The target is DNA polymerase-3 subunit chi from Hyphomicrobiales.

Target sequence: MTEVLFYQMTSQPLEKALPALLEKCLERKWKVVVQAAAPERIAALDDALWTYSDDSFLPHAADGDGAEETIWLTTTELNPNGAHVRVLVDGAQPPDLASYARALILFDGHDPEALDATRAQWRTLKSAGHEVTYWRQAEDGRWKREA

Starting minibinder: MDVLEKAIAMMKEMLEEEFGSPELADEVIGRAVARLEERFGGLDPEERRRRKREILRSLMDLIREAKREIRERLAA

Here is the predicted structure of the unmutated complex.
């Protein structure tokens, strides 16, 4: 059983919401794998994570084998750094989540296709026995549990 | 403190935890920073800002390289 948190982005784009979530993971000393659906999105996210803040730093990599990384960005279903937290963005399909403590699924709350795909993922993951919660982004970017 | 200094301090702390040794962490950081300075030490402040992404990525790559070197020495 894995805690699956659906994060509906409304007030901020992924390039702002993702670094904030990763900073919280880092504060907790968690290793993370971030999964996107396309290589060009991995490249864009890697870029954004290097430059998102003038005074903050997120150690990460988008290349290599990932084994030594605190935060690793990938399109694959691999977990080479042994992360207990998996973050899925841009409609990436969750792999088997049984080995993870948490899965964070970030989706664009203004995109009808993303909403439809997310509802299908919700049903599938709930049927698989995972604990599923839903979080909506407030105007200031904070996350609020809706279900 | 600029973001490079923050990154070095953060990575030093993480390395201390990983190796269980401040001395080994200092050695890894020392190698990485020396090599970073060789590559980017001549840049003025405007160039450093323009190339921030490149410099931070290079710092991480140099840390990874130094870690491998030190682990190989310890395994010998």
């Amino acid at each position: 059983m894995t805690e699956v948190l659906f994060y509906q982005m409304t007030s901020q784009p992924l390039e702002k919401a993702l670094p904030a979530l990763l900073e919280k993971c880092l504060e907790r000393k968690w290793k993370v794998v971030v999964q996107a659906a396309a290589p060009e999105r991995i490249a864009a996210l890697d870029d954004a994570l290097w430059t998102y803040s003038d005074d903050s730093f997120l150690p990460h990599a988008a290349d290599g084998d990932g084994a030594e990384e605190t935060i690793w960005l990938t399109t694959t279903e691999l977990n080479p750094n042994g992360a207990h937290v998996r973050v899925l963005v841009d409609g990436a399909q969750p792999p088997d989540l049984a080995s993870y403590a948490r899965a964070l699924i970030l989706f664009d709350g203004h995109d009808p296709e993303a909403l439809d795909a997310t509802r299908a993922q919700w049903r599938t993951l709930k049927s698989a026995g995972h604990e599923v919660t839903y979080w909506r982004q407030a105007e200031d970017g904070r996350w609020k549990r809706e279900a | 403190m600029d973001v490079l200094e923050k990154a070095i301090a953060m990575m030093k702390e993480m390395l201390e935890e990983e190796f269980g040794s401040p001395e080994l962490a200092d050695e890894v950081i020392g190698r990485a920073v020396a090599r970073l300075e060789e590559r980017f030490g001549g840049l003025d402040p405007e160039e450093r800002r323009r190339r921030k992404r490149e410099i931070l990525r290079s710092l991480m790559d140099l840390i990874r390289e130094a870690k491998r070197e030190i682990r190989e020495r310890l395994a010998a």

Every structure and binding outcome here is a computer prediction, not a measurement.

In the model, does A7G tighten or loosen the complex? It loosens it. Ala7, in the binder's first helix, rests against Phe57 in a target loop, whereas glycine only grazes that ring. Losing the methyl group probably costs nonpolar contact, and glycine also tends to destabilize helices. The starting design remains the parent, the best design so far, on which each round builds.

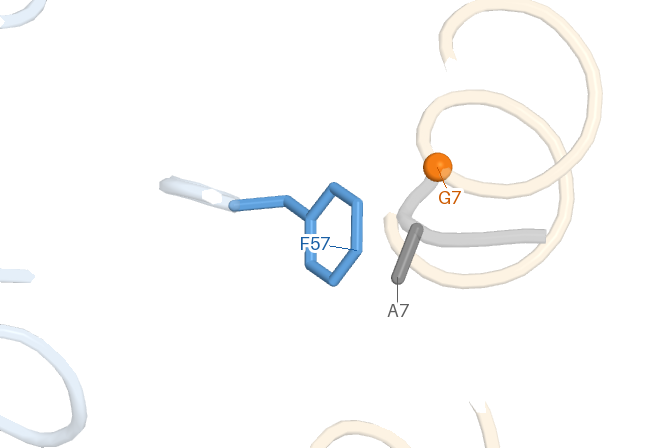
A7G beside target Phe57, with the old side chain gray, the new one orange and target residues blue. Here and below, any dashes link polar atoms that lie close in one sampled model; the description keeps to bonds found in a majority of the models.

Is it true that E18L with K52E weakens predicted binding? Yes, greatly. Leu18 removes a like-charge pairing with target Glu68 but makes no lasting contact. In the binder's third helix, Glu52 loses the lysine's salt bridge to target Asp54 and its hydrogen bond to the backbone of target Ser53. Placing a negative charge by this acidic loop is the likelier culprit, though the pair is tested only together.

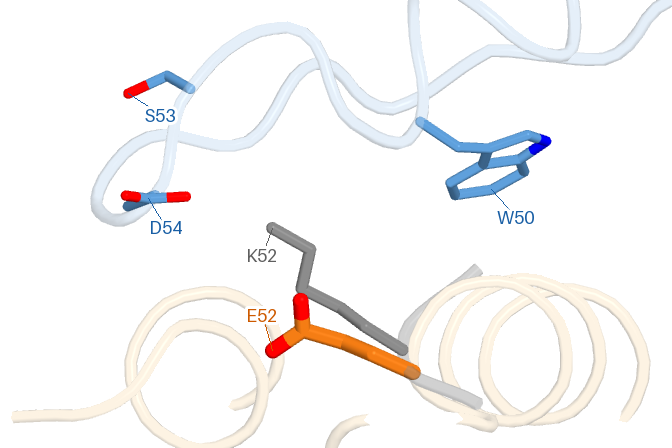
K52E with target Trp50, Ser53 and Asp54.

Would R57M, R64E and K67E disrupt the modelled binding? Yes, severely, leaving no reliable bound arrangement. In the parent, these third-helix residues form salt bridges with target Asp46, Glu69 and Glu68, respectively. Removing all three positive charges and setting two acids opposite glutamates plausibly turns attraction into repulsion.

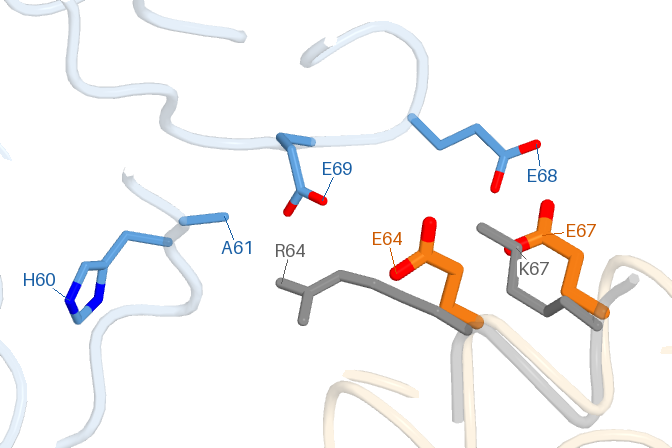
R64E and K67E with target His60, Ala61, Glu68 and Glu69.

Do K6H and A7I reduce the binder's predicted hold? Yes, sharply, and the model cannot place the binder with confidence. The parent's Lys6 hydrogen-bonds to the backbone of target Asp55, and its Ala7 fits against target Phe57. Histidine may lack the reach, or branched isoleucine may crowd the ring, but this round cannot tell which.

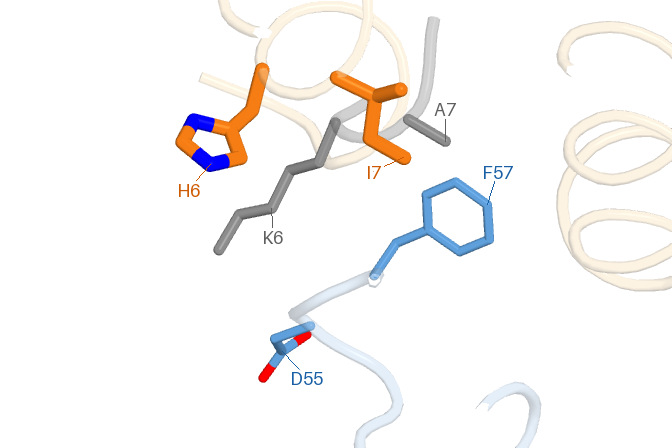
A7I and K6H with target Asp55 and Phe57.

Do R57L and K67R tighten or loosen the computed complex? They loosen it. The binder's Leu57 still lies against Trp50 in a target helix but gives up the salt bridge to target Asp46. Arg67 keeps the bridge to target Glu68 and adds close contact with it, while binder Glu17 parts from target Lys29. The lost charge at binder position 57 may matter, although neither replacement is isolated.

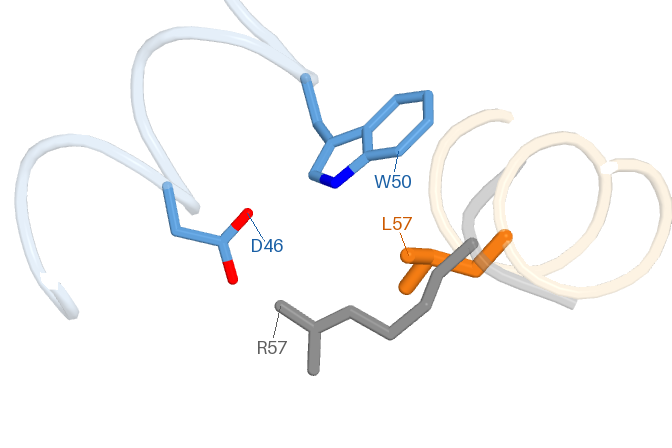
R57L with target Asp46 and Trp50.

Is the E17M variant expected to bind more poorly than the parent? Yes, it is. Glu17, in the binder's first helix, forms a salt bridge with target Lys29. Methionine touches that lysine but cannot complement its charge, which suggests that a nonpolar side chain is a poor match here.

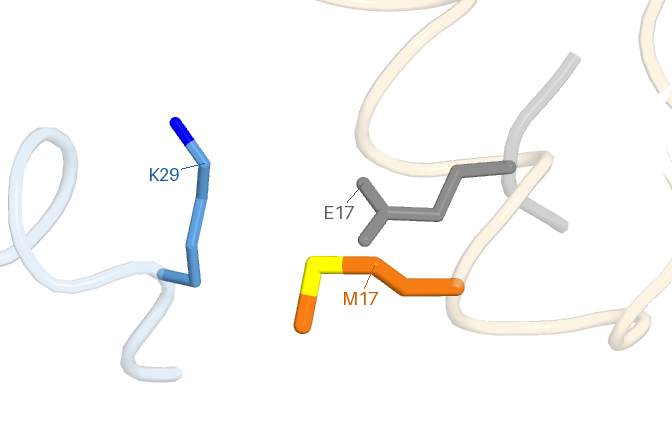
E17M beside target Lys29.

Would M10I with M11Q disrupt predicted binding? Yes, badly. Both first-helix methionines lie against target Phe57 and Pro59, while their replacements retain only the proline. Binder Met14 also shifts from target Pro59 to Lys29. Shorter, branched isoleucine and polar glutamine together seem unable to cover this hydrophobic patch as the flexible methionines do.

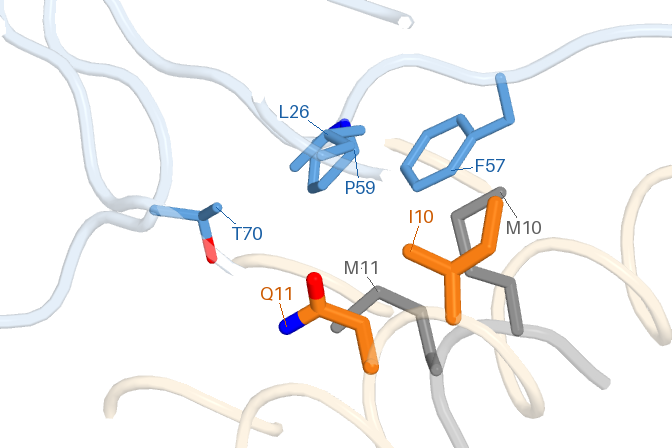
M10I and M11Q with target Leu26, Phe57, Pro59 and Thr70.

Do E13D and R53W lessen the binder's hold in the model? Yes, they do. Shortening binder Glu13 ends its faint contact with target Lys29. In the third helix, Trp53 keeps the arginine's contacts with target Trp50 and Thr51 and reaches Asp54, but cannot form its salt bridge to Asp47. A bulky neutral ring may suit these acidic surroundings poorly, though either replacement could be responsible.

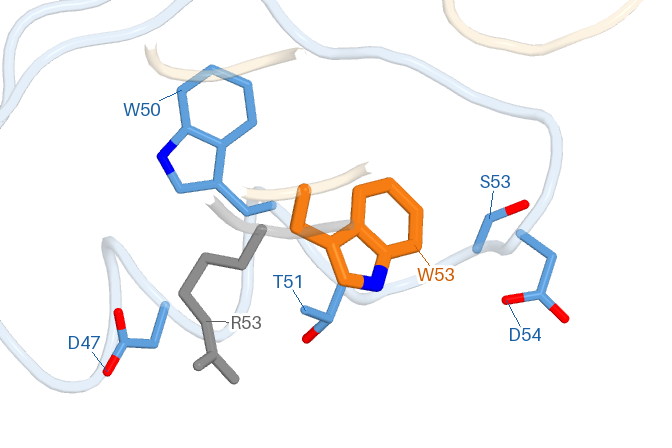
R53W with target Asp47, Trp50, Thr51, Ser53 and Asp54.

In the model, do M14S, E17D and R57Y tighten or loosen the complex? They loosen it drastically, and no dependable binding geometry emerges. In the parent, Met14 touches target Pro59, Glu17 pairs with target Lys29, and Arg57 meets target Asp46 and Trp50. Less nonpolar surface, a shorter acid and a lost positive charge could each contribute.

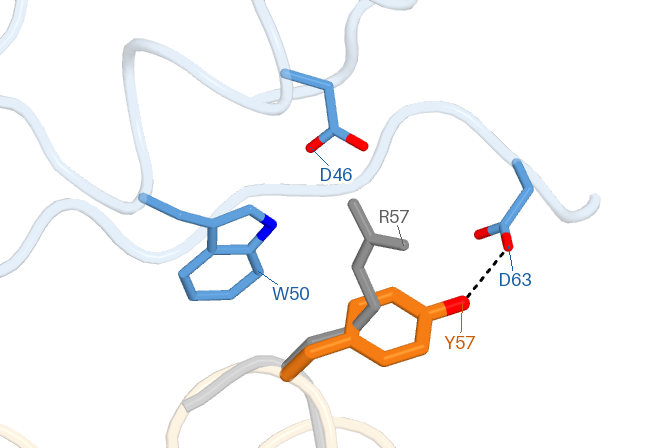
R57Y with target Asp46, Trp50 and Asp63.

Is it true that M10S weakens predicted binding? Yes. The binder's Met10 spans target Phe57 and Pro59, but small, polar serine merely brushes Phe57. Because this replacement comes alone, it gives more direct evidence that the patch favors a long nonpolar side chain here.

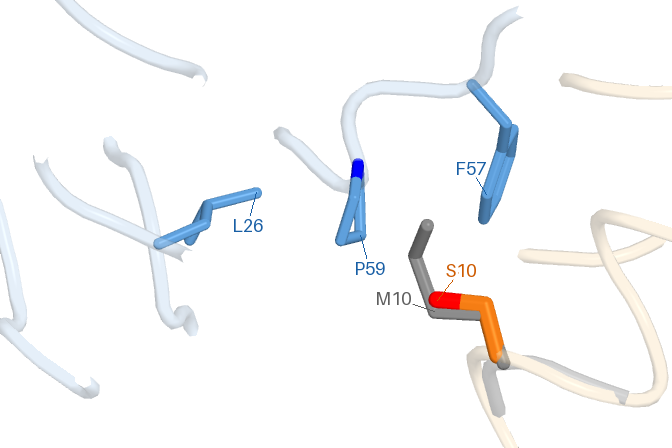
M10S with target Leu26, Phe57 and Pro59.

Would E18Y disrupt the computed binding? No, binding looks about the same. Tyr18, in the binder's first helix, replaces an unfavorable charge pairing with a hydrogen bond and close contact to target Glu68. However, binder Glu17 and Lys52 lose their salt bridges to target Lys29 and Asp54, perhaps cancelling the benefit. The starting design is still the parent.

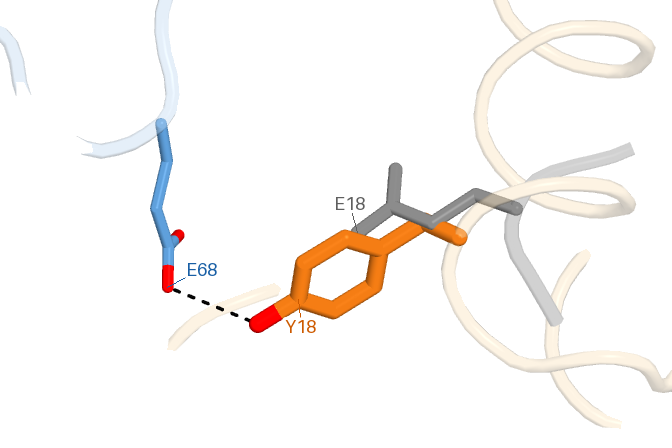
E18Y beside target Glu68.

Do E18Q and R57K reduce the predicted hold? No, the hold becomes firmer, and this variant becomes the parent. Neutral Gln18 lightly touches target Glu68 and Thr70, without the old charge clash. The binder's Lys57 stays against target Trp50 but loses the bridge to Asp46, so that bridge appears dispensable. Relief of repulsion is a plausible explanation, although the two replacements share the credit.

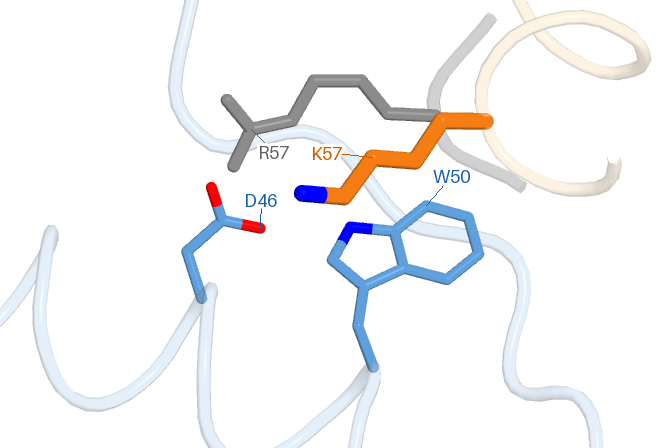
R57K with target Asp46 and Trp50.

Do E37M, R53K and K67R tighten or loosen the modelled complex? They tighten it, and all three carry forward. Position 37, in the binder's second helix, has no lasting target contact before or after. The parent's Arg53 rests against target Trp50 and Thr51, whereas Lys53 hydrogen-bonds to the backbones of target Trp50, Ser53 and Ser56. Binder Arg67 extends the lysine's salt bridging from target Glu68 to Glu69 as well.

This richer polar network may explain the gain, but no replacement is isolated. K67R also appeared in a weaker variant with R57L, so it is no guarantee of improvement.

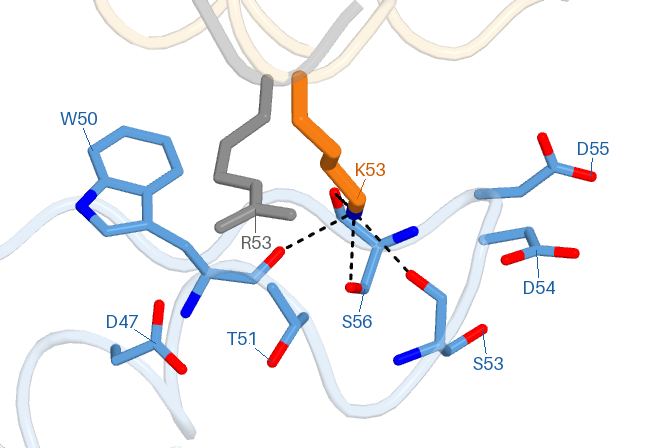
R53K with target Asp47, Trp50, Thr51 and the stretch from Ser53 to Ser56.

Is the R67L variant predicted to bind more poorly than its parent? Yes, far more poorly. The binder's Arg67 bridges target Glu68 and Glu69 and hydrogen-bonds to the Glu68 backbone, while leucine makes no persistent contact. Binder Gln18 loses its bond to that backbone too. This lone replacement strongly suggests that the acidic loop needs a long, positively charged partner.

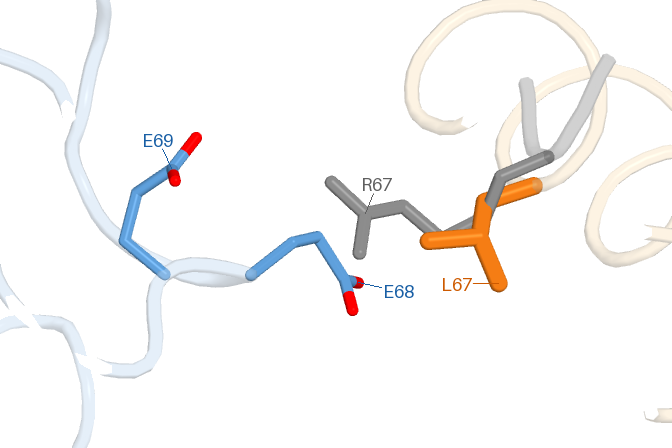
R67L with target Glu68 and Glu69.

Would M11P and R67K disrupt binding in the model? Yes, profoundly, with no trustworthy placement of the binder. In the parent, Met11 covers target Phe57 and Pro59, and Arg67 engages target Glu68 and Glu69. Lysine served at position 67 in earlier parents, so suspicion falls on proline, which removes the long side chain and can distort the first helix.

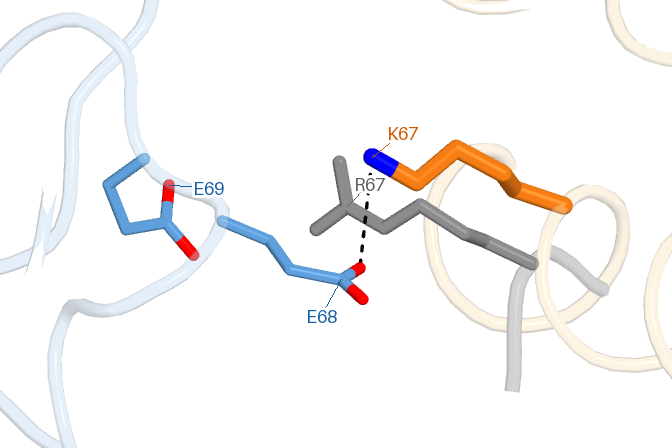
R67K with target Glu68 and Glu69.

Do K52M, M60F and R64W reduce the expected hold? Yes, greatly, and the model settles on no convincing complex. The parent's Lys52 binds target Asp54 and Asp55, and its Met60 nestles against target Trp50, Phe57 and Pro59. Its Arg64 bonds to Glu69 and the His60 backbone of the target. Losing two charges while introducing two bulky rings probably spoils both electrostatics and fit.

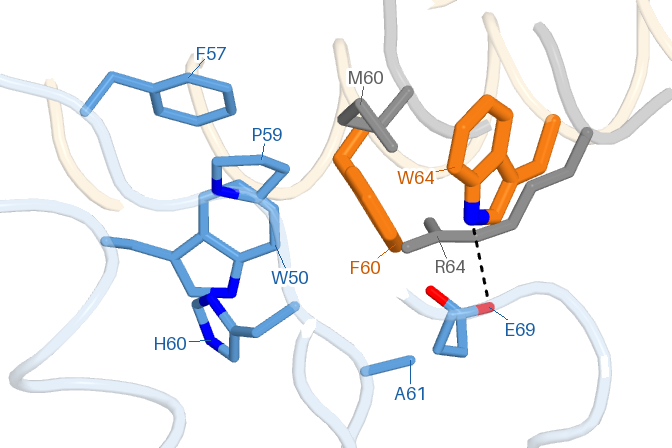
M60F and R64W with target Trp50, Phe57, Pro59, His60, Ala61 and Glu69.

Does M14I tighten or loosen the computed complex? It tightens it, and the replacement is kept. Met14, in the binder's first helix, lies against target Pro59 and Thr70, yet isoleucine only skims them. Binder Leu56 also loses contact with target Phe57. The contacts do not explain this gain.

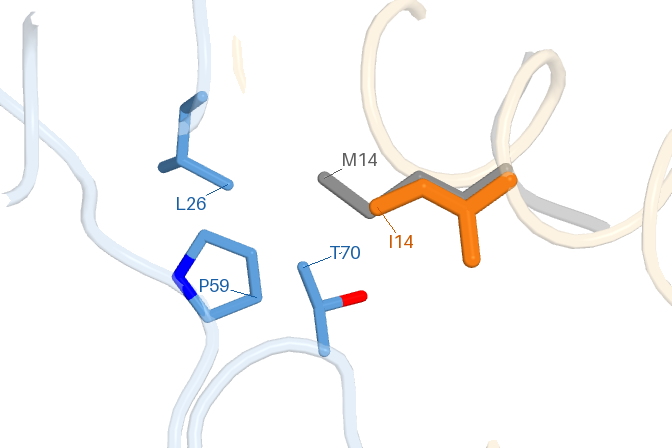
M14I with target Leu26, Pro59 and Thr70.

This variant is the best overall, with a confidently modelled interface and far better predicted binding than the start. It carries M14I, E18Q, E37M, R53K, R57K and K67R.

Final sequence: MDVLEKAIAMMKEILEEQFGSPELADEVIGRAVARLMERFGGLDPEERRRRKKEILKSLMDLIREARREIRERLAA

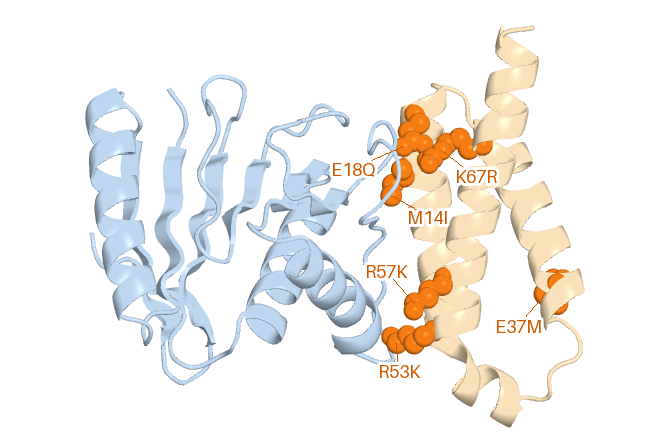
The final complex, with the target pale blue, the binder pale orange and side chains that differ from the start as orange spheres.

What, then, does this target want from a binder? The predictions favor a nonpolar center over target Phe57 and Pro59, made of a small alanine at binder position 7 and flexible methionines at 10, 11 and 60. Isoleucine is preferred to methionine at neighboring position 14.

Around that center, they favor long, positively charged side chains. Binder Lys52 faces target Asp54 and Asp55, and binder Lys53 and Lys57 lie against target Trp50, with Lys53 also bonding to the target backbone. Binder Arg64, Arg67 and Arg71 meet target Glu68 and Glu69. Neutral glutamine at binder position 18 suits that same loop, while an acidic partner, Glu13 in the final design, complements target Lys29.

The predictions argue against stripping side chains from the center or putting leucine at binder position 67. With less certainty, because these replacements come in groups, they also discourage acids facing the target's acidic loops, proline within the first helix, and bulky aromatic rings in place of the third helix's contact residues.